Minibinder variants against a bacterial HTH cro/C1-type protein

A phenylalanine near the amino terminus stands out on this target, a bacterial HTH cro/C1-type domain-containing protein. Its ring belongs to an aromatic patch at one end of the site, and a helix studded with both charged and nonpolar side chains runs to the other.

Target sequence: MPTIKFDDYLTEYLKNKKAKEMFELENAKLESAVALMKARENAGLTQRELAELANVPQSTISRIEKGYNTSFDTLSKIASALGKQLKVEFA

Starting minibinder, 90 residues: SPAAAAIEKEKRQLKRTRKLLKRQVKNTIRKIRAEKAKGKGKKVQKRKARLRAIFLDNLYRISKVKEQLGALGEDDNDNDFNYDFPEILN

Folding the sequences together gives this model.
Amino acid sequence: MPTIKFDDYLTEYLKNKKAKEMFELENAKLESAVALMKARENAGLTQRELAELANVPQSTISRIEKGYNTSFDTLSKIASALGKQLKVEFA
Amino acid sequence: SPAAAAIEKEKRQLKRTRKLLKRQVKNTIRKIRAEKAKGKGKKVQKRKARLRAIFLDNLYRISKVKEQLGALGEDDNDNDFNYDFPEILN
Repeated sequence: MPTIKFDDYLTEYLKNKKAKEMFELENAKLESAVALMKARENAGLTQRELAELANVPQSTISRIEKGYNTSFDTLSKIASALGKQLKVEFA
Repeated sequence: SPAAAAIEKEKRQLKRTRKLLKRQVKNTIRKIRAEKAKGKGKKVQKRKARLRAIFLDNLYRISKVKEQLGALGEDDNDNDFNYDFPEILN
């Protein structure tokens, strides 16, 4: 059997509406995780240092950067500690 | 130059992202296989569905990171997508 390219497999997977919703949820969490990691590193901060500035547990920063769920309140504390605004867009 | 330094910084951040995503893919596959070993219960199937979404999303993100690295002149010959998709996802 020929090897199926990932792009073709993903396209087929996303034809299911429930699968697409679940995929988009996980993508949103990873987008947030990557954005946090980049903003933290650009500020020259470790996860521990950012957690201290934001007054949240270090495990909160670690979990967000691993793609776990979080609240807007928590993201707002972190954004404020980084001197950033939290911007939300629907595409 | 400042422009060259900014490009190198972006490359380093993309490479760190790719490394983290690759680690997450490996962990996610391990978790999927562990769930398959637990049988066919409804809770098992629900957890597997979530893990499948994580697996596919991580691979999608790796593909985007590789595109971004390519646009910055970074070569990447790794085949990060050579998986037995039926074995992992069924």

The starting binder lays its first helix along the target from Leu30 to Asn42. Its second helix reaches from the target's Glu31 to the aromatic patch, where a loop and the third helix also meet the target's Phe6. All structures and outcomes are computed rather than measured, with each mutation's effect inferred from how a prediction model rates the interface. Each mutant is compared with the parent, meaning the best design up to that point.

Lysine in place of Ser63, in the binder's second helix, ranks far higher than the starting design. The serine has no consistent partner, whereas the lysine lies against the target's Asp7 and forms a salt bridge with it. A long, positively charged side chain apparently reaches an acid that serine leaves unused. This mutant becomes the parent.

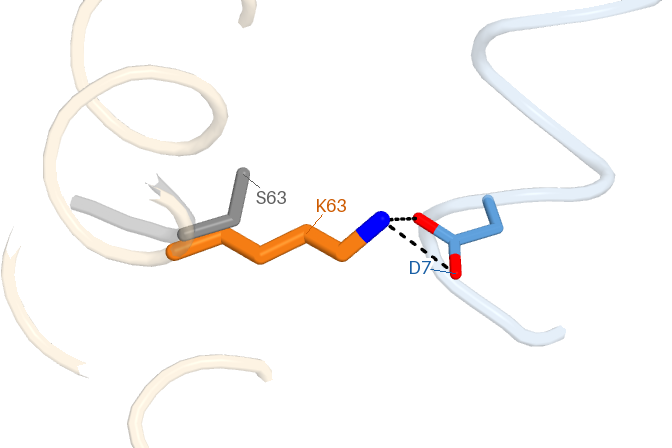
Lysine in place of Ser63, with the old side chain gray, the new one orange and the target's Asp7 blue. The close-ups each come from a single predicted structure, whose polar contacts are dashed; the text follows the consensus of the predictions, so the two can differ.

Valine in place of Leu56, also in the second helix, is predicted to bind worse. The leucine nestles among the target's Phe6, Tyr9, Leu10, Tyr13 and Phe23, and valine gives up Tyr9 and Leu10. Both are hydrophobic, but valine is a carbon shorter and probably underfills the pocket. Leucine stays.

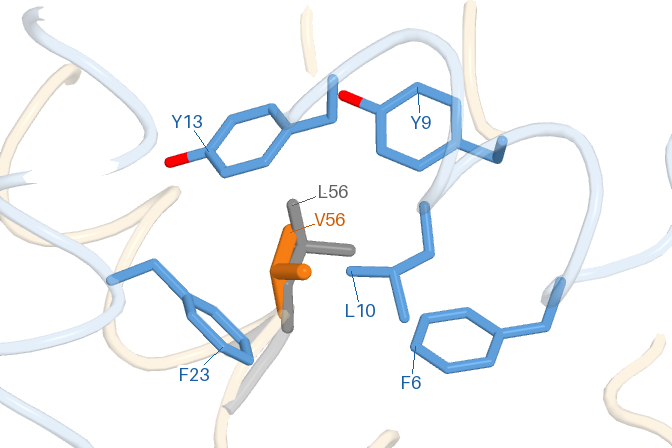
Valine in place of Leu56, with the target's Phe6, Tyr9, Leu10, Tyr13 and Phe23.

With tyrosine in place of Asn82, in the loop before the third helix, the design ranks far lower. The asparagine only grazes the target's Pro2. The tyrosine leans on the target's Lys5, while binder Leu56 loses touch with target Leu10. Making room for the ring may disturb packing at the aromatic patch, and the mutation is dropped.

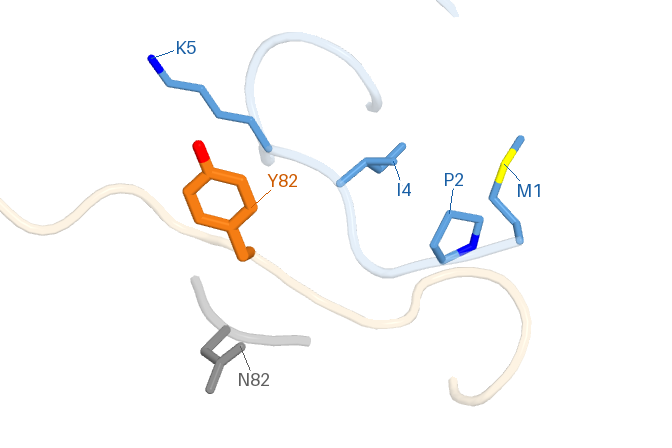
Tyrosine in place of Asn82, with the target's Met1, Pro2, Ile4 and Lys5.

Phenylalanine in place of Pro86, in the third helix, leaves the ranking about where it was. Either residue rests on the target's Ile4, so the larger ring finds no new partner. Elsewhere, binder Thr17 and Arg52 pick up target Val34 and Tyr13 respectively, while binder Lys9 loses its hydrogen bond to target Asn42. These shifts may offset one another, and the parent keeps proline.

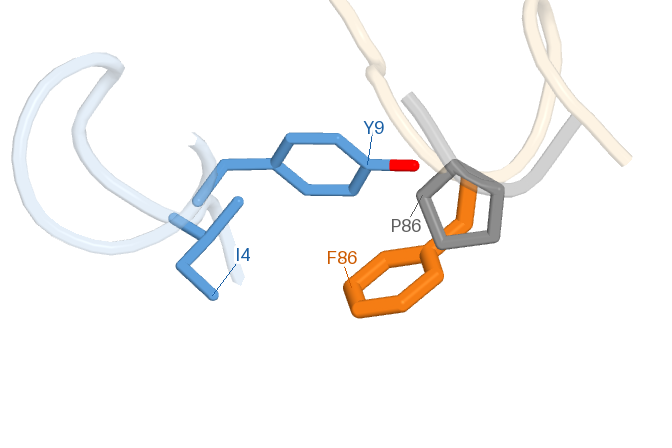
Phenylalanine in place of Pro86, with the target's Ile4 and Tyr9.

Tyrosine in place of Gln13, in the binder's first helix, is predicted to bind much worse. The glutamine lies along the target's Lys38 and hydrogen-bonds to its Asn42. Tyrosine keeps Lys38 and adds the target's Glu41 but forfeits the hydrogen bond. Packing is also lost between binder Lys9 and target Asn42, and between binder Arg61 and target Glu31. The new contact seems too little to repay these losses, so the parent stands.

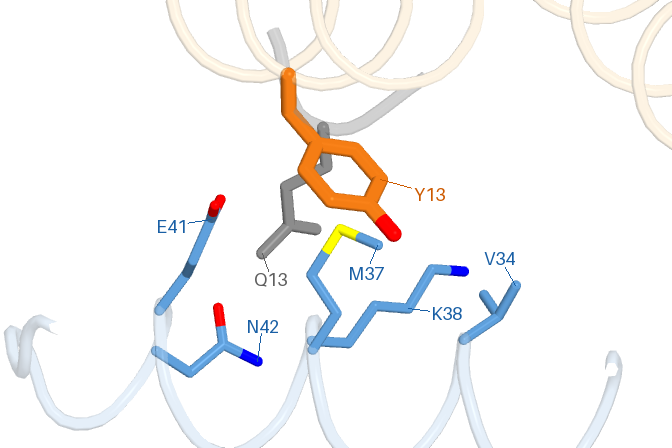
Tyrosine in place of Gln13, with the target's Val34, Met37, Lys38, Glu41 and Asn42.

A turn earlier on that helix, threonine in place of Glu10 ranks far lower. The glutamate forms a salt bridge with the target's Lys38, while the short, neutral threonine makes no lasting contact. Binder Thr17 gains target Val34, but this apparently cannot replace the charge pair. Glutamate is retained.

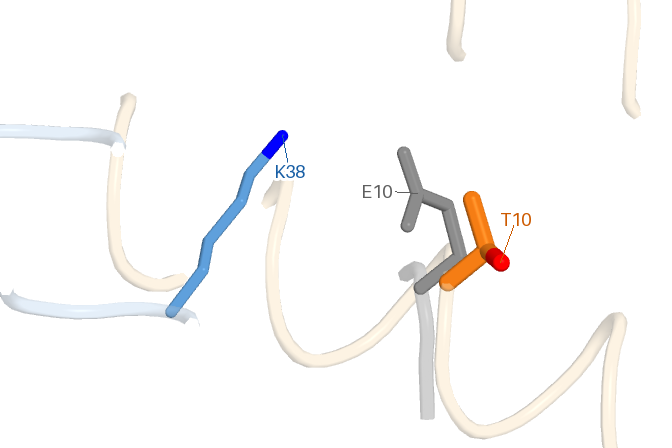
Threonine in place of Glu10, with the target's Lys38.

The mutant with glutamine in place of Phe85, in the third helix, is predicted to bind far worse. The phenylalanine covers the target's Phe6 and Tyr9, and glutamine holds on to neither. The losses spread, as binder Leu56 and Phe81 both let go of Phe6, and Leu56 also leaves target Leu10. A polar residue here probably loosens the whole hydrophobic cluster, and it is not kept.

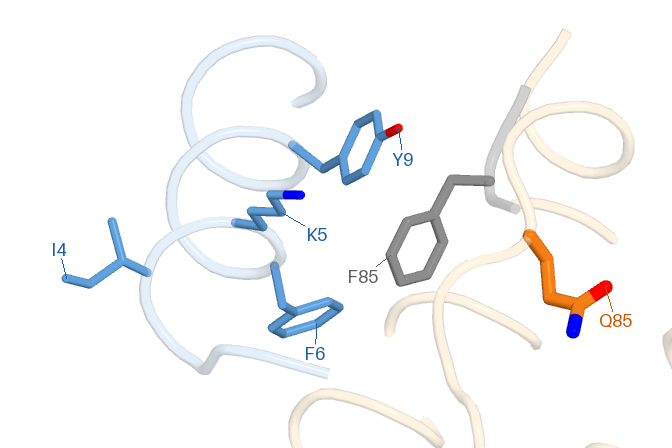
Glutamine in place of Phe85, with the target's Ile4, Lys5, Phe6 and Tyr9.

Lysine in place of Ala53, in the second helix, ranks far below the parent. The alanine's methyl group sits against the target's Met22. The mutant cannot be placed reliably on the target, so its contacts offer no explanation. One plausible reading is that the helices approach too closely here to admit a long, charged side chain. Alanine remains.

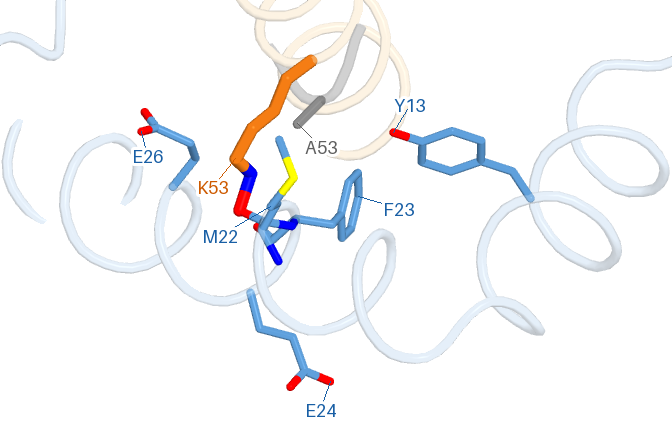
Lysine in place of Ala53, with the target's Tyr13, Met22, Phe23, Glu24 and Glu26.

Phenylalanine in place of Gln13, in the first helix, is predicted to bind better. It trades glutamine's hydrogen bond to target Asn42 for a seat among the target's Val34, Met37, Lys38 and Glu41. Binder Thr17 and Leu20 also close onto Met37, and binder Arg52 meets target Tyr13. The ring seems to suit the nonpolar surface of Val34 and Met37, bordered by the hydrocarbon stems of the charged residues. Tyrosine does not engage that surface, perhaps because its hydroxyl forces the ring to sit differently. This mutant, which also carries Lys63, becomes the parent.

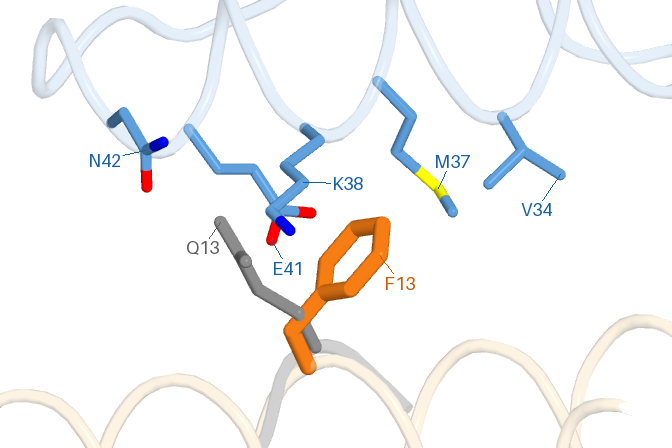
Phenylalanine in place of Gln13, with the target's Val34, Met37, Lys38, Glu41 and Asn42.

With tryptophan in place of Phe13, the binder ranks far lower. The indole touches the same target residues, Val34, Met37, Lys38 and Glu41, yet binder Thr17 comes off Met37 and binder Asp57 loses its hydrogen bond to the backbone of target Asn27. The larger ring may prop the surfaces apart, which suggests that having the same neighbours does not ensure the same fit. Phenylalanine stays.

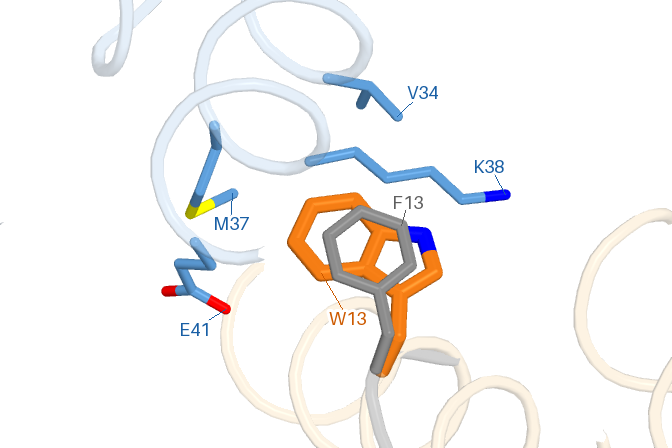
Tryptophan in place of Phe13, with the target's Val34, Met37, Lys38 and Glu41.

Glutamate in place of Asp57, in the second helix, is predicted to bind about as well as the parent. Both acids lie against the target's Phe23, Glu26 and Asn27, and both hydrogen-bond to Asn27. The longer glutamate also reaches target Leu30, but binder Leu56 loses target Leu10. Extra length with the same charge seems to bring no net benefit, and the mutation is not adopted.

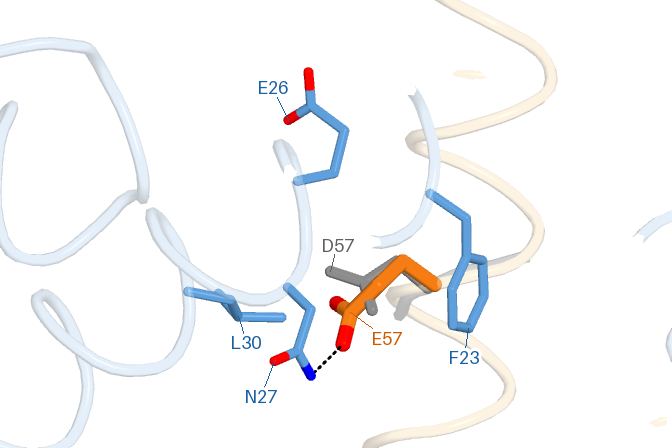
Glutamate in place of Asp57, with the target's Phe23, Glu26, Asn27 and Leu30.

Arginine in place of Tyr83, in the loop before the third helix, ranks much lower. The tyrosine has no persistent contact with the target, and the mutant's position on the target is too uncertain to interpret, so contacts do not explain the result. The ring might support the binder's own fold, positioning its Phe81 and Phe85. The parent keeps tyrosine.

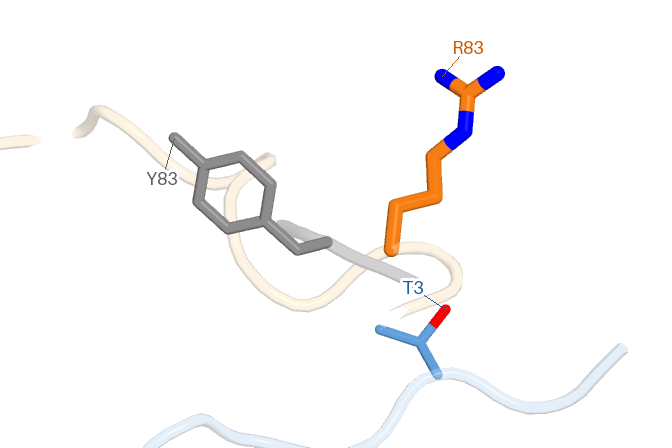
Arginine in place of Tyr83, with the target's Thr3.

In the same loop, aspartate in place of Asn82 makes little difference to the ranking. Neither side chain engages the target consistently, although binder Arg61 gains a hydrogen bond to target Asn27. Taken with the tyrosine mutant at position 82, this suggests that the loop accepts a negative charge more readily than added bulk. Asparagine is carried on.

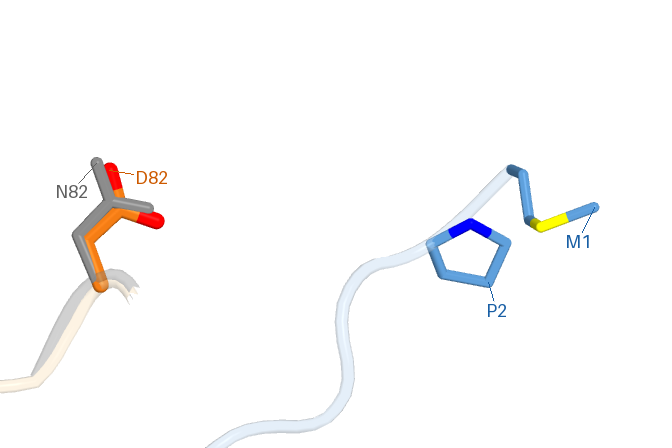
Aspartate in place of Asn82, with the target's Met1 and Pro2.

Tyrosine in place of Leu89, near the end of the third helix, is predicted to bind worse. The leucine rests on the target's Tyr9, whereas the new ring finds no stable partner. The hydrogen bond from binder Asp57 to the backbone of target Asn27 also disappears. A compact aliphatic side chain probably fits this edge of the aromatic patch more easily, and leucine is kept.

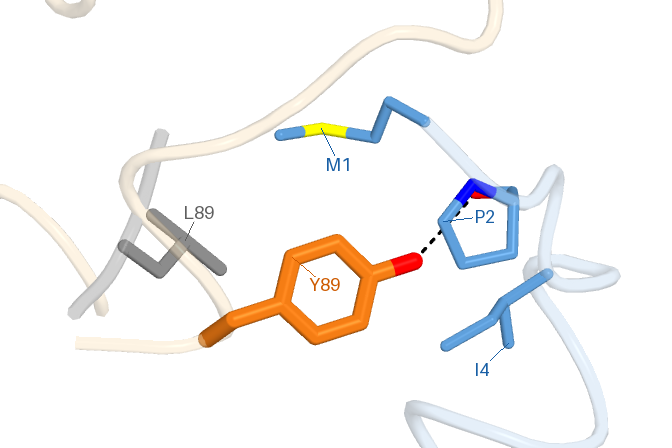
Tyrosine in place of Leu89, with the old binder laid onto the new pose and the target's Met1, Pro2 and Ile4 drawn.

Valine in place of Leu59, in the second helix, ranks lower. Both residues touch the target's Phe6, so the direct contact does not account for the drop. Binder Arg52 leaves target Tyr13, and binder Asp57 gains target Leu30 while losing its bond to the Asn27 backbone. Valine may cover the ring less fully, and its branching next to the backbone is generally less suited to a helix. The parent is unchanged.

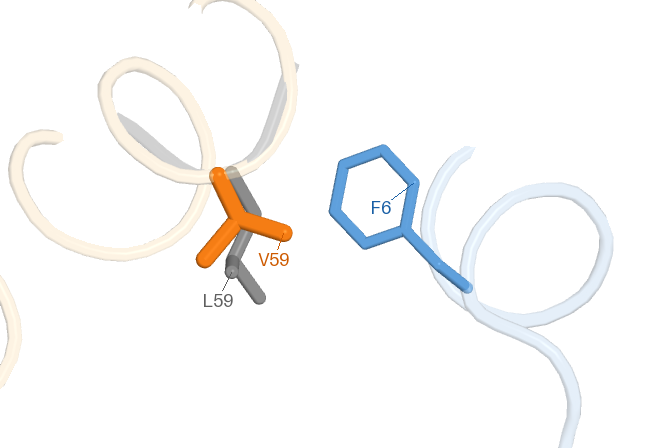
Valine in place of Leu59, with the target's Phe6.

The design with tyrosine in place of Glu10, in the first helix, is predicted to bind far worse and is set aside. No trustworthy arrangement of the complex emerges, so the tyrosine's contacts are unknown. Like threonine, it removes the charge that pairs with the target's Lys38. That a small and a large neutral residue both fare so poorly points to the salt bridge as the likely requirement.

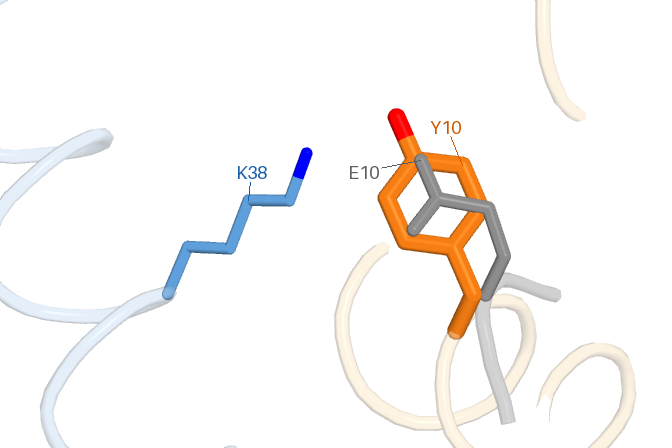
Tyrosine in place of Glu10, with the target's Lys38.

Alanine in place of Asp57, in the second helix, ranks higher. It keeps contact with the target's Phe23, Glu26 and Asn27 while giving up the hydrogen bond to the Asn27 backbone. Around it, the binder's Gln24, Asn58 and Tyr60 gain the target's Lys66, Leu30 and Asn27 respectively, and the binder's Leu21 and Arg61 leave Leu30. An acid tucked beside Glu26 probably pays for shedding water and for approaching a like charge, costs that glutamate would share. Alanine avoids both and favors a helix. This mutant becomes the parent.

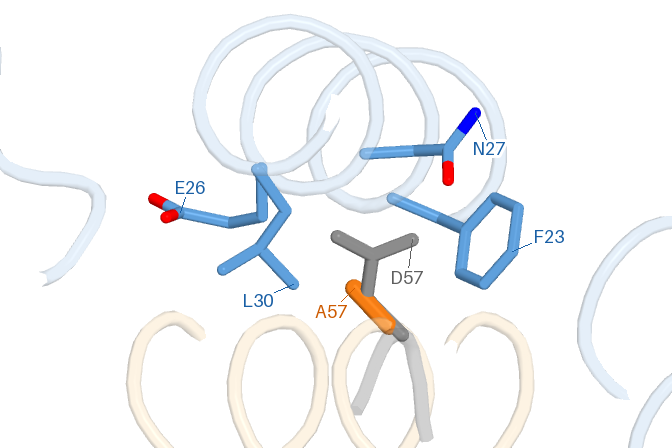
Alanine in place of Asp57, with the target's Phe23, Glu26, Asn27 and Leu30.

Leucine in place of Phe85, in the third helix, ranks about level with the parent. It preserves the packing against the target's Phe6 and Tyr9, although binder Asn82 slips off target Pro2. Set beside the glutamine mutant, this implies that the position needs hydrophobic bulk but can do without an aromatic ring. With no clear gain, phenylalanine remains.

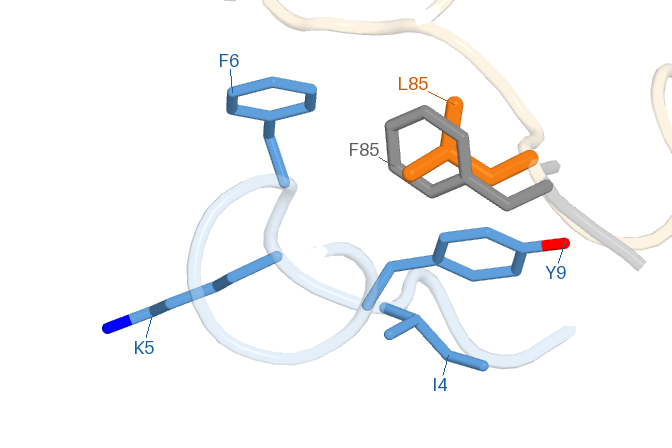
Leucine in place of Phe85, with the target's Ile4, Lys5, Phe6 and Tyr9.

Arginine in place of Lys31, in the first helix, leaves predicted binding essentially unchanged. The lysine only brushes the target's Tyr68, and the arginine settles on no target residue. Exchanging positive side chains at the rim of the interface seems to matter little, and lysine stays.

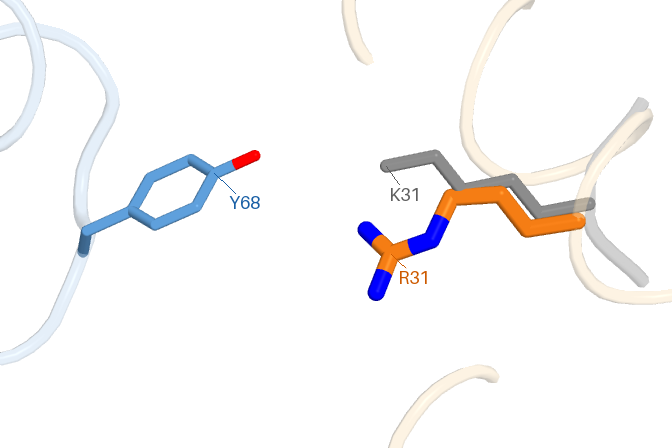
Arginine in place of Lys31, with the target's Tyr68.

The best design of the series carries phenylalanine in place of Gln13, alanine in place of Asp57 and lysine in place of Ser63. It ranks far higher than the starting design, and its interface is predicted with confidence.

Final sequence: SPAAAAIEKEKRFLKRTRKLLKRQVKNTIRKIRAEKAKGKGKKVQKRKARLRAIFLANLYRIKKVKEQLGALGEDDNDNDFNYDFPEILN

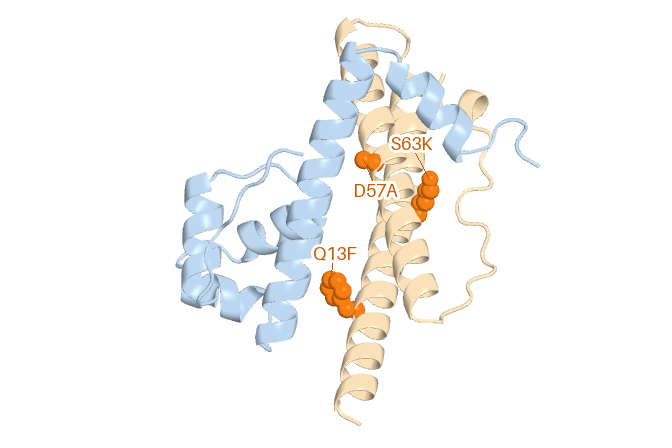
The whole final complex, with the target pale blue, the binder pale orange and the side chains that differ from the start as orange spheres.

The predictions favor a binder that covers the target's Phe6, Tyr9, Leu10, Tyr13 and Phe23 with closely fitted hydrophobic side chains. On the binder, that means leucine over valine at 56 and 59, phenylalanine or leucine at 85, and leucine over tyrosine at 89, with the unvaried Tyr60 and Phe81 completing the cover. Against the target's Val34 and Met37, binder position 13 does best with phenylalanine, while tyrosine and tryptophan both rank far lower.

Where the second helix passes the target's Met22 and Glu26, the predictions favor alanine at binder positions 53 and 57. Charges appear most useful where they meet an opposite charge, as binder Glu10 does with target Lys38 and binder Lys63 with target Asp7. The changes to avoid in the binder are a neutral residue at 10, lysine at 53, an acid at 57, a bulky ring at 82 and a polar side chain at 85. Its Tyr83 is also best kept, even though it makes no lasting contact with the target.